# Side-chain edits in a minibinder against an archaeal Toprim protein

An arginine near the end of a helix stands out at this site on an archaeal Toprim domain-containing protein. In the starting complex, a 74-residue minibinder approaches it with both its N-terminal loop and its third helix. All structures and binding effects described here are computed, and none has been measured in the laboratory.

Target sequence: MSLSRRKFDYILEHVKRLKELSMECPVIVEGARDEQALRAVGVEGEILKVQTAGSVVEFCEGIAARYDEVILFTDLDSAGKRIGKAVKKYLTDKGVKVDDNTAKRLMYALDTAEAENLSKRFEKACRRFRYP

Starting binder sequence: FPPFTITEEMVRATLDFFRRENPEDAAEFERLLARKEELAGQPDSPEGQAVNNRLTKLVWKGRREAARVRRAAQ

A model of the two together, with the target as the first chain:
Amino acid sequence: MSLSRRKFDYILEHVKRLKELSMECPVIVEGARDEQALRAVGVEGEILKVQTAGSVVEFCEGIAARYDEVILFTDLDSAGKRIGKAVKKYLTDKGVKVDDNTAKRLMYALDTAEAENLSKRFEKACRRFRYP
Amino acid sequence: FPPFTITEEMVRATLDFFRRENPEDAAEFERLLARKEELAGQPDSPEGQAVNNRLTKLVWKGRREAARVRRAAQ
Repeated sequence: MSLSRRKFDYILEHVKRLKELSMECPVIVEGARDEQALRAVGVEGEILKVQTAGSVVEFCEGIAARYDEVILFTDLDSAGKRIGKAVKKYLTDKGVKVDDNTAKRLMYALDTAEAENLSKRFEKACRRFRYP
Repeated sequence: FPPFTITEEMVRATLDFFRRENPEDAAEFERLLARKEELAGQPDSPEGQAVNNRLTKLVWKGRREAARVRRAAQ
């Protein structure tokens, strides 16, 4: 389905929001390709990769020890939802504030369930609307 | 799990912000920095890890508070 100017402005708003938030709390992704996609859309803050830990529990314990707020940016397919749900539950139980809304809105608006594809789809949208 | 990634630039910015906006946090941050130096030979000890973890939390707290102050000034 076609991408409207209104939907493109919504995407821009949330990319700008993600960039701002990433300077205030770390962004959690699954792996290195997801990190690359977020860097390509201009995320400059700290990105933490679940796949660098031996387990989800180990990852979440390290997060809870170091951070009070995080952005969760895992995939929206069945495997990514399972990982994201587990991470969110562990961190919330430890008192960590979790924002998973920005990621969901961006991926839905760009019609992708995979964070690694975000930059390619954003770049395509930018070309269509001649955004620099 | 990723190593401690807080840069010297982030530390300076955090301390400068807390000295202006939250003297109690500045005092805690300074004590933790001094303790980190004392523990430089044993960073993986339980206390070394706890100091690094608390410093990390304070750096990110400062960054969020600085952002809130900037937005409130608009």

The arginine is the target's R66. Beside it lie a largely nonpolar patch (F59, G62, I63), a loop bearing Y67 and D68, and the glutamates E24, E46 and E69. The binder's F1 covers the patch, while helix 3, from N53 to R71, runs past R66 and Y67 toward E24. Edits always name binder residues, and each variant is built on the best design so far.

## 1. T56V

T56, in helix 3, rests against the target's R66 and Y67. As long as T56V is included, the binder is predicted to outbind the starting design.

Valine keeps both contacts, and the binder's W60 now reaches target P26, although binder K57 and R63 each lose a backbone hydrogen bond. A methyl in place of the hydroxyl probably suits the tyrosine ring and the arginine's aliphatic stem. The edit is carried forward.

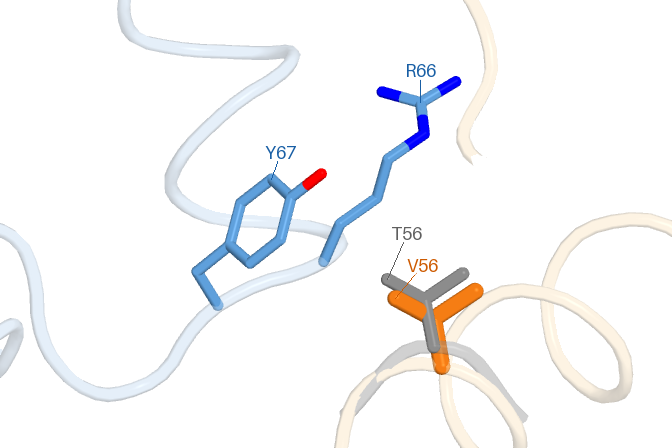
T56V beside target R66 and Y67, with the old side chain in gray, the new one in orange and target residues in blue. Throughout, dashed lines are the polar contacts of just the one model drawn; the discussion ignores those that don't recur across predictions.

## 2. F4Y

F4, in the N-terminal loop, lies against target E46. Our model estimates that F4Y diminishes binding.

The tyrosine contacts target R66 instead, and binder W60 loses target P26. Several backbone hydrogen bonds appear without compensating. The added hydroxyl may fit poorly where the plain ring sat.

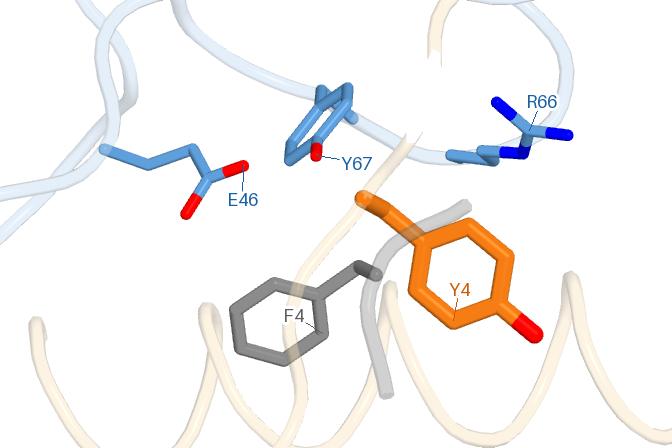
F4Y with target E46, R66 and Y67.

## 3. F1M+W60Y

F1 covers target F59, G62, I63 and R66, while W60, in helix 3, spans target E24, C25, P26, E46 and Y67. In the prediction, the double mutant looks like a wash.

Methionine loses F59. Tyrosine keeps the tryptophan's partners and hydrogen-bonds to E46, and the backbone of binder P2 bonds to R66. A loss and a gain may cancel, but this variant cannot separate them. It is not retained.

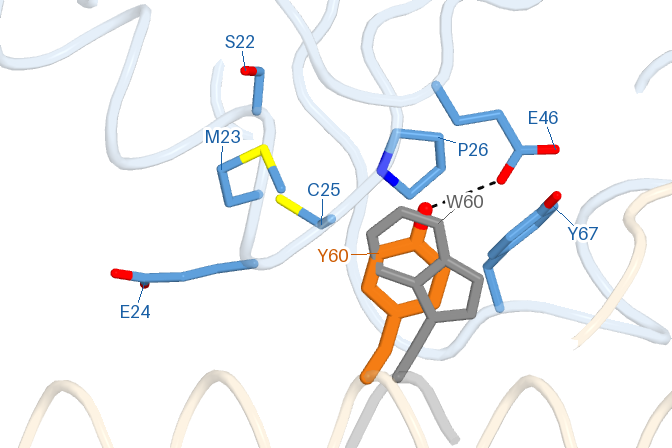
W60Y with target E24, C25, P26, E46 and Y67.

## 4. A67K

A67, late in helix 3, sits against target E24. A67K is a large predicted loss for binding.

The model no longer places the binder reliably. Although lysine would complement the glutamate's charge, the spot may have room only for a small side chain.

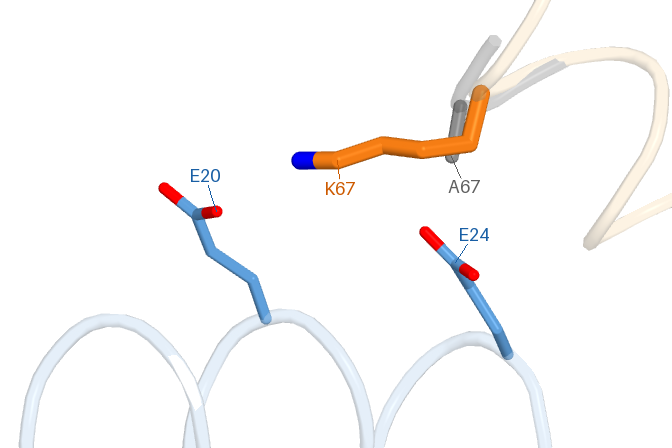
A67K near target E20 and E24.

## 5. K57W+R64V

Both positions belong to helix 3. K57 lies along target R66 and Y67 and forms a salt bridge with D68. R64 touches target E24, hydrogen-bonds to its backbone and pairs with E69. Against the target, this variant is expected to perform far worse than the best design so far.

No dependable binding mode emerges. Losing two salt bridges to adjacent acidic residues is a plausible cause, though the share of each edit is unresolved here.

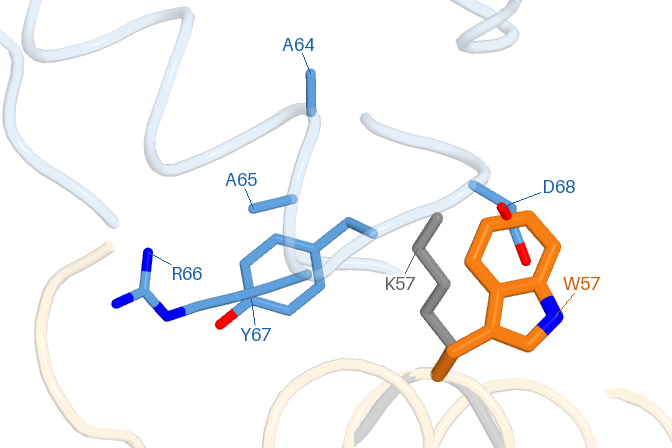
K57W laid onto the earlier design's pose, with target R66, Y67 and D68.

## 6. R64I

This edit replaces only R64, the partner of target E24 and E69. With R64I included, the binder is predicted to fall far short of the best design so far.

Isoleucine touches both glutamates but offers neither the salt bridge nor the hydrogen bond, and binder R68 ends up near the like-charged target K97. Nonpolar contact alone appears inadequate on this acidic surface.

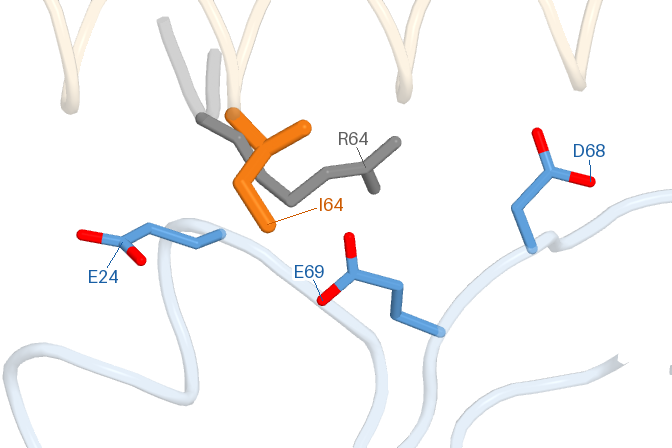
R64I with target E24, D68 and E69.

## 7. T5G

T5, in the N-terminal loop, has no persistent contact with the target. Our model estimates that T5G leaves binding essentially unchanged.

Glycine grazes target E46. Binder F1 leaves target F59, G62 and I63, while binder F4 gains target R66 and binder K57 and R63 recover their backbone hydrogen bonds. A more flexible loop may simply trade contacts. The edit is set aside.

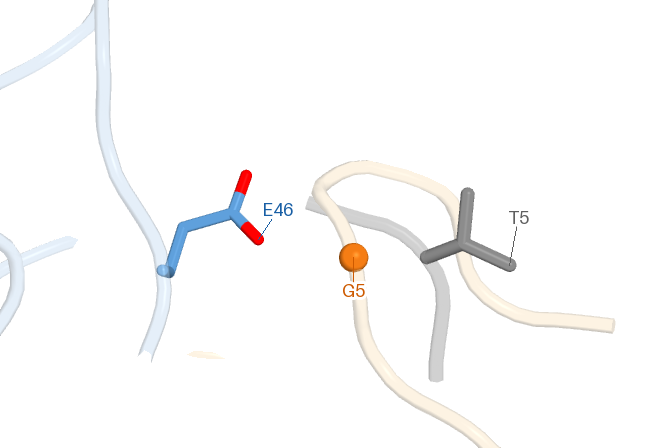
T5G near target E46, with the old binder laid onto the new pose.

## 8. K57W

Here K57 alone is replaced, at the point where it crosses target R66 and Y67 to reach D68. The modelled mutant looks like a large step backward.

The binder again lacks a trustworthy placement, so K57W is sufficient for that effect without R64V. Lost charge, added bulk or both could be responsible.

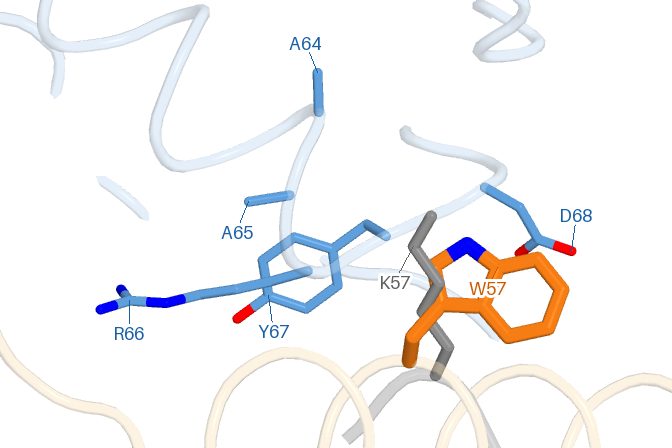
K57W with target A64, A65, R66, Y67 and D68.

## 9. K57N

The same lysine, paired with target D68, now becomes a small, polar asparagine. K57N is computed to be a large loss for binding.

The binder adopts a different pose, in which the asparagine hydrogen-bonds to target R66. Since small and large neutral replacements both fare badly, lysine's charge and reach probably matter more than bulk alone.

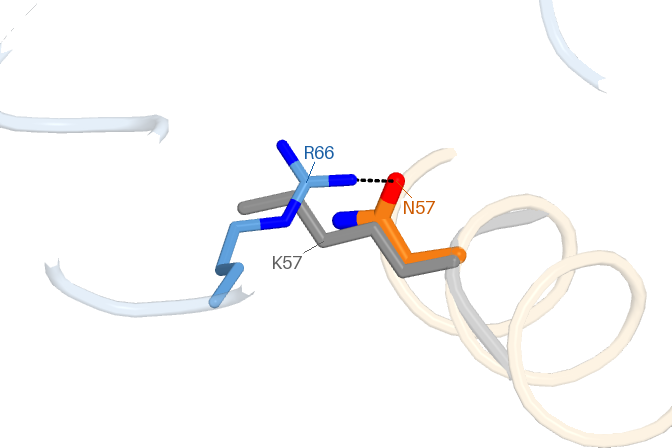
K57N with target R66, the old binder laid onto the new pose.

## 10. G48A+W60Y

G48, in helix 3, makes no lasting target contact, whereas W60 spans target E24, C25, P26, E46 and Y67. Against the target, this variant is predicted to perform better than the best design so far.

Tyrosine again keeps those neighbors and hydrogen-bonds to E46. In the binder's loop, F1 gains target Y67, F4 gains target R66, and the P2 backbone bonds to R66. Alanine stays off the interface but may steady the helix. Neither edit is tested alone, so the credit belongs to the pair, and both are carried forward.

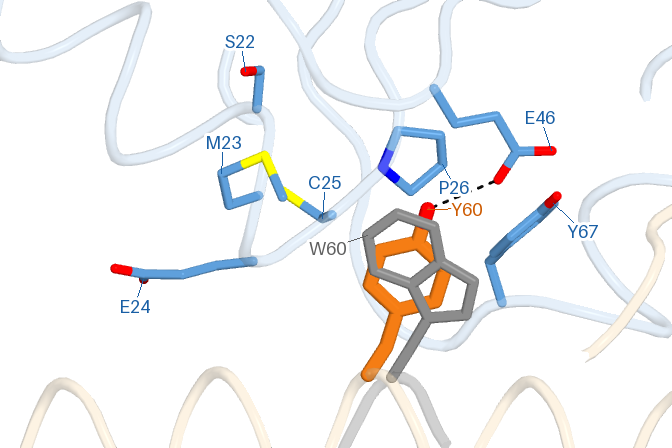
W60Y among target E24, C25, P26, E46 and Y67.

## 11. F1M+E38A

F1 now touches target F59, G62, I63, R66 and Y67, while E38, in helix 2, has no regular partner on the target. As long as both edits are present, the binder is expected to underperform the best design so far.

Methionine retains only G62 and I63, and the alanine makes no contact. Poorer coverage of the patch is a likely reason, although an indirect effect of E38A remains possible.

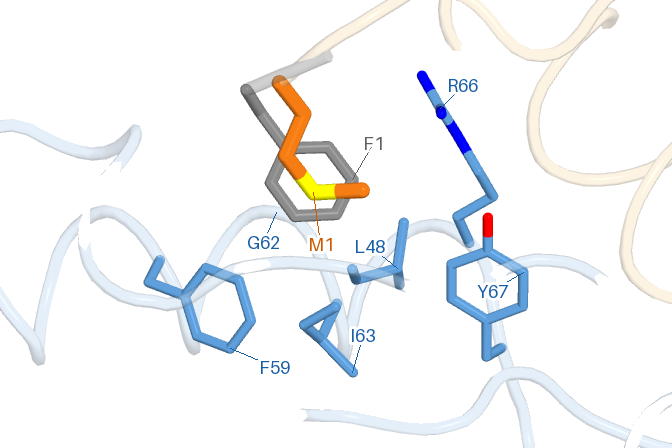
F1M with target F59, G62, I63, R66 and Y67.

## 12. F1M+P3R

This variant changes F1, on the nonpolar patch, together with P3, a loop residue that only brushes target R66. Our model estimates that the pair sharply diminishes binding.

The pose shifts, and neither new side chain holds a contact. Binder P2 loses its hydrogen bond to R66, and binder Y60 loses target P26. Removing an aromatic anchor and a rigid proline together may unseat the loop.

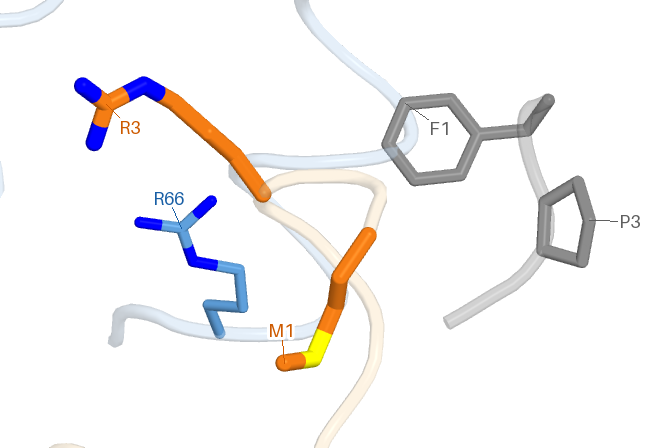
F1M+P3R near target R66, with the old binder laid onto the new pose.

## 13. P3R

P3, with its light touch on target R66, is now edited alone. By prediction, the mutant looks like a step backward.

Arginine finds no steady partner. Binder F1 loses target Y67, and binder F4 and V56 lose R66. Proline may help by shaping the loop, and a positive charge near R66 may be unwelcome. The loss is smaller than with F1M+P3R, suggesting that F1M adds a cost in this background.

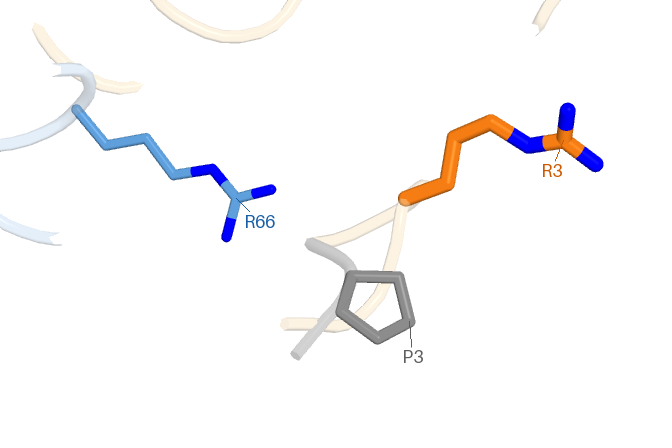
P3R near target R66.

## 14. F1M+N52F

F1, with its five target neighbors, is replaced along with N52, a helix 3 residue lacking stable target contact. F1M+N52F is a predicted loss for binding.

Methionine again keeps only target G62 and I63. The new phenylalanine meets target R66, while binder F4 loses it. Binder N53 gains a hydrogen bond to R66 and binder P2 reaches target L48, but these additions apparently do not offset the losses. The effect of N52F alone is unknown.

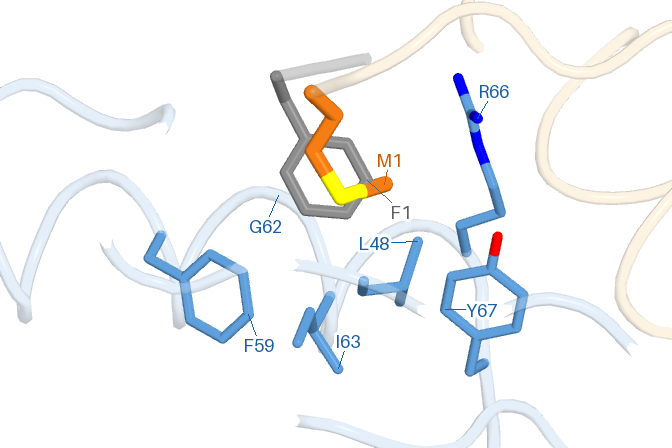
F1M beside target L48, F59, G62, I63, R66 and Y67.

## 15. Y60N

Y60 lies against target E24, C25, P26 and Y67 and hydrogen-bonds to E46. Against the target, the Y60N variant is modelled to perform far worse than the best design so far.

Asparagine keeps only Y67 and bonds to the backbone of target R66. Binder F1, P2 and F4 each lose a contact, and new polar contacts along helix 3 do not compensate. An aromatic ring seems necessary to fill this space.

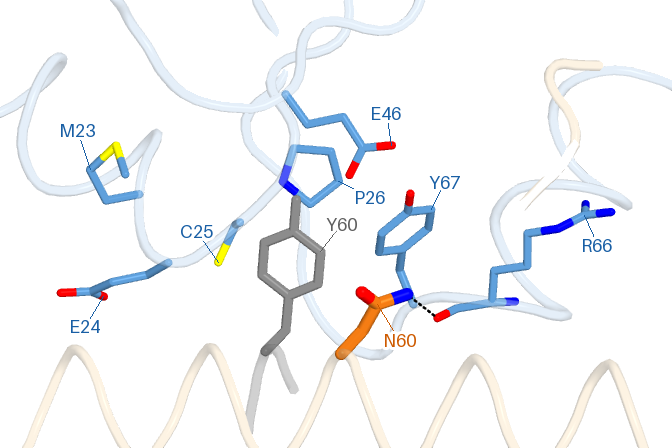
Y60N with target E24, C25, P26, E46, R66 and Y67.

## 16. R63W

R63, in helix 3, leans on target M23 and hydrogen-bonds to its backbone. With R63W included, the binder is predicted to track the best design so far closely.

Tryptophan merely skims M23 and forms no hydrogen bond, which suggests that the arginine's contacts contribute little. The edit is not kept.

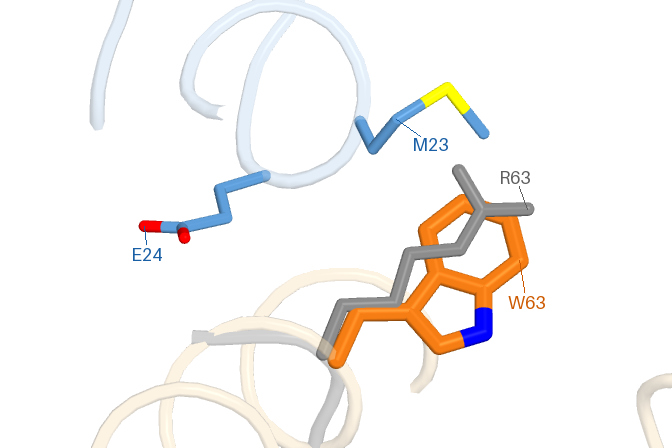
R63W beside target M23 and E24.

## 17. Y60D

Y60, which spans target E24 to P26, E46 and Y67, now becomes aspartate. Our model estimates that Y60D greatly diminishes binding.

No reliable complex is obtained. Like asparagine, aspartate is probably too small, and it also brings negative charge to an already acidic neighborhood.

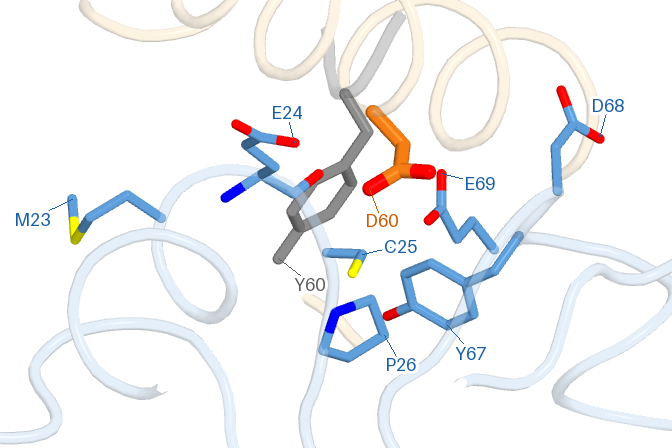
Y60D with target E24, C25, P26, Y67, D68 and E69.

## 18. P2A+F4Y

In the N-terminal loop, P2 hydrogen-bonds through its backbone to target R66, and F4 touches target E46 and R66. The computed double mutant looks like a large step backward.

The binder's position becomes uncertain. F4Y is already unfavorable in variant 2, and removing a proline may loosen the loop further, but P2A is never tested alone.

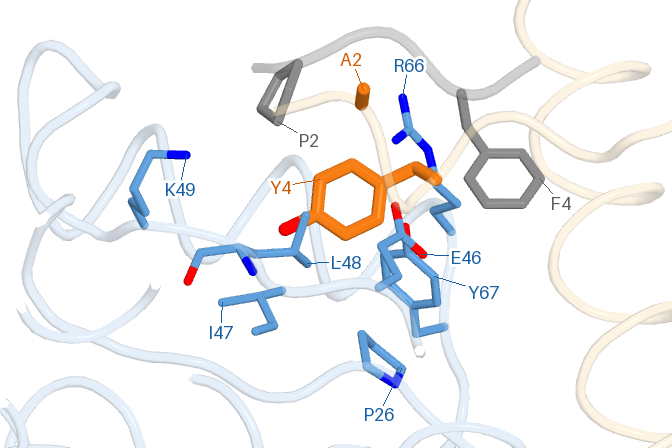
P2A+F4Y laid onto the earlier design's pose, with target P26, E46, L48, R66 and Y67.

## What the target wants from a binder

The best design overall is variant 10, which carries G48A+T56V+W60Y. It has a confidently modelled interface and is predicted to bind far better than the starting design.

Final binder sequence: FPPFTITEEMVRATLDFFRRENPEDAAEFERLLARKEELAGQPDSPEAQAVNNRLVKLVYKGRREAARVRRAAQ

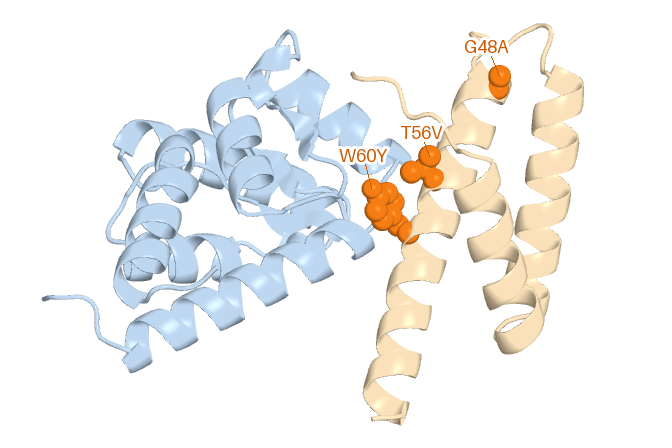
The final complex, with the target in pale blue, the binder in pale orange and the side chains that differ from the start as orange spheres.

The predictions favor an interface carried by binder positions 57, 60 and 64 in helix 3. Positions 57 and 64 call for long, positive side chains, lysine facing target D68 and arginine facing target E69. Position 60 calls for an aromatic ring between target P26 and Y67, with tyrosine also able to bond to E46. Around this core, valine is preferred to threonine at binder position 56, and small alanine to lysine at 67. Alanine at 48 is favored in combination with Y60, while position 63 tolerates tryptophan.

In the binder's N-terminal loop, the predictions favor phenylalanine at 4, proline at 3 and, less certainly, phenylalanine at 1 and proline at 2, together surrounding target R66. They argue against neutralizing binder K57 or R64, placing a small polar or acidic residue at 60, crowding position 67, or introducing tyrosine at 4 or arginine at 3.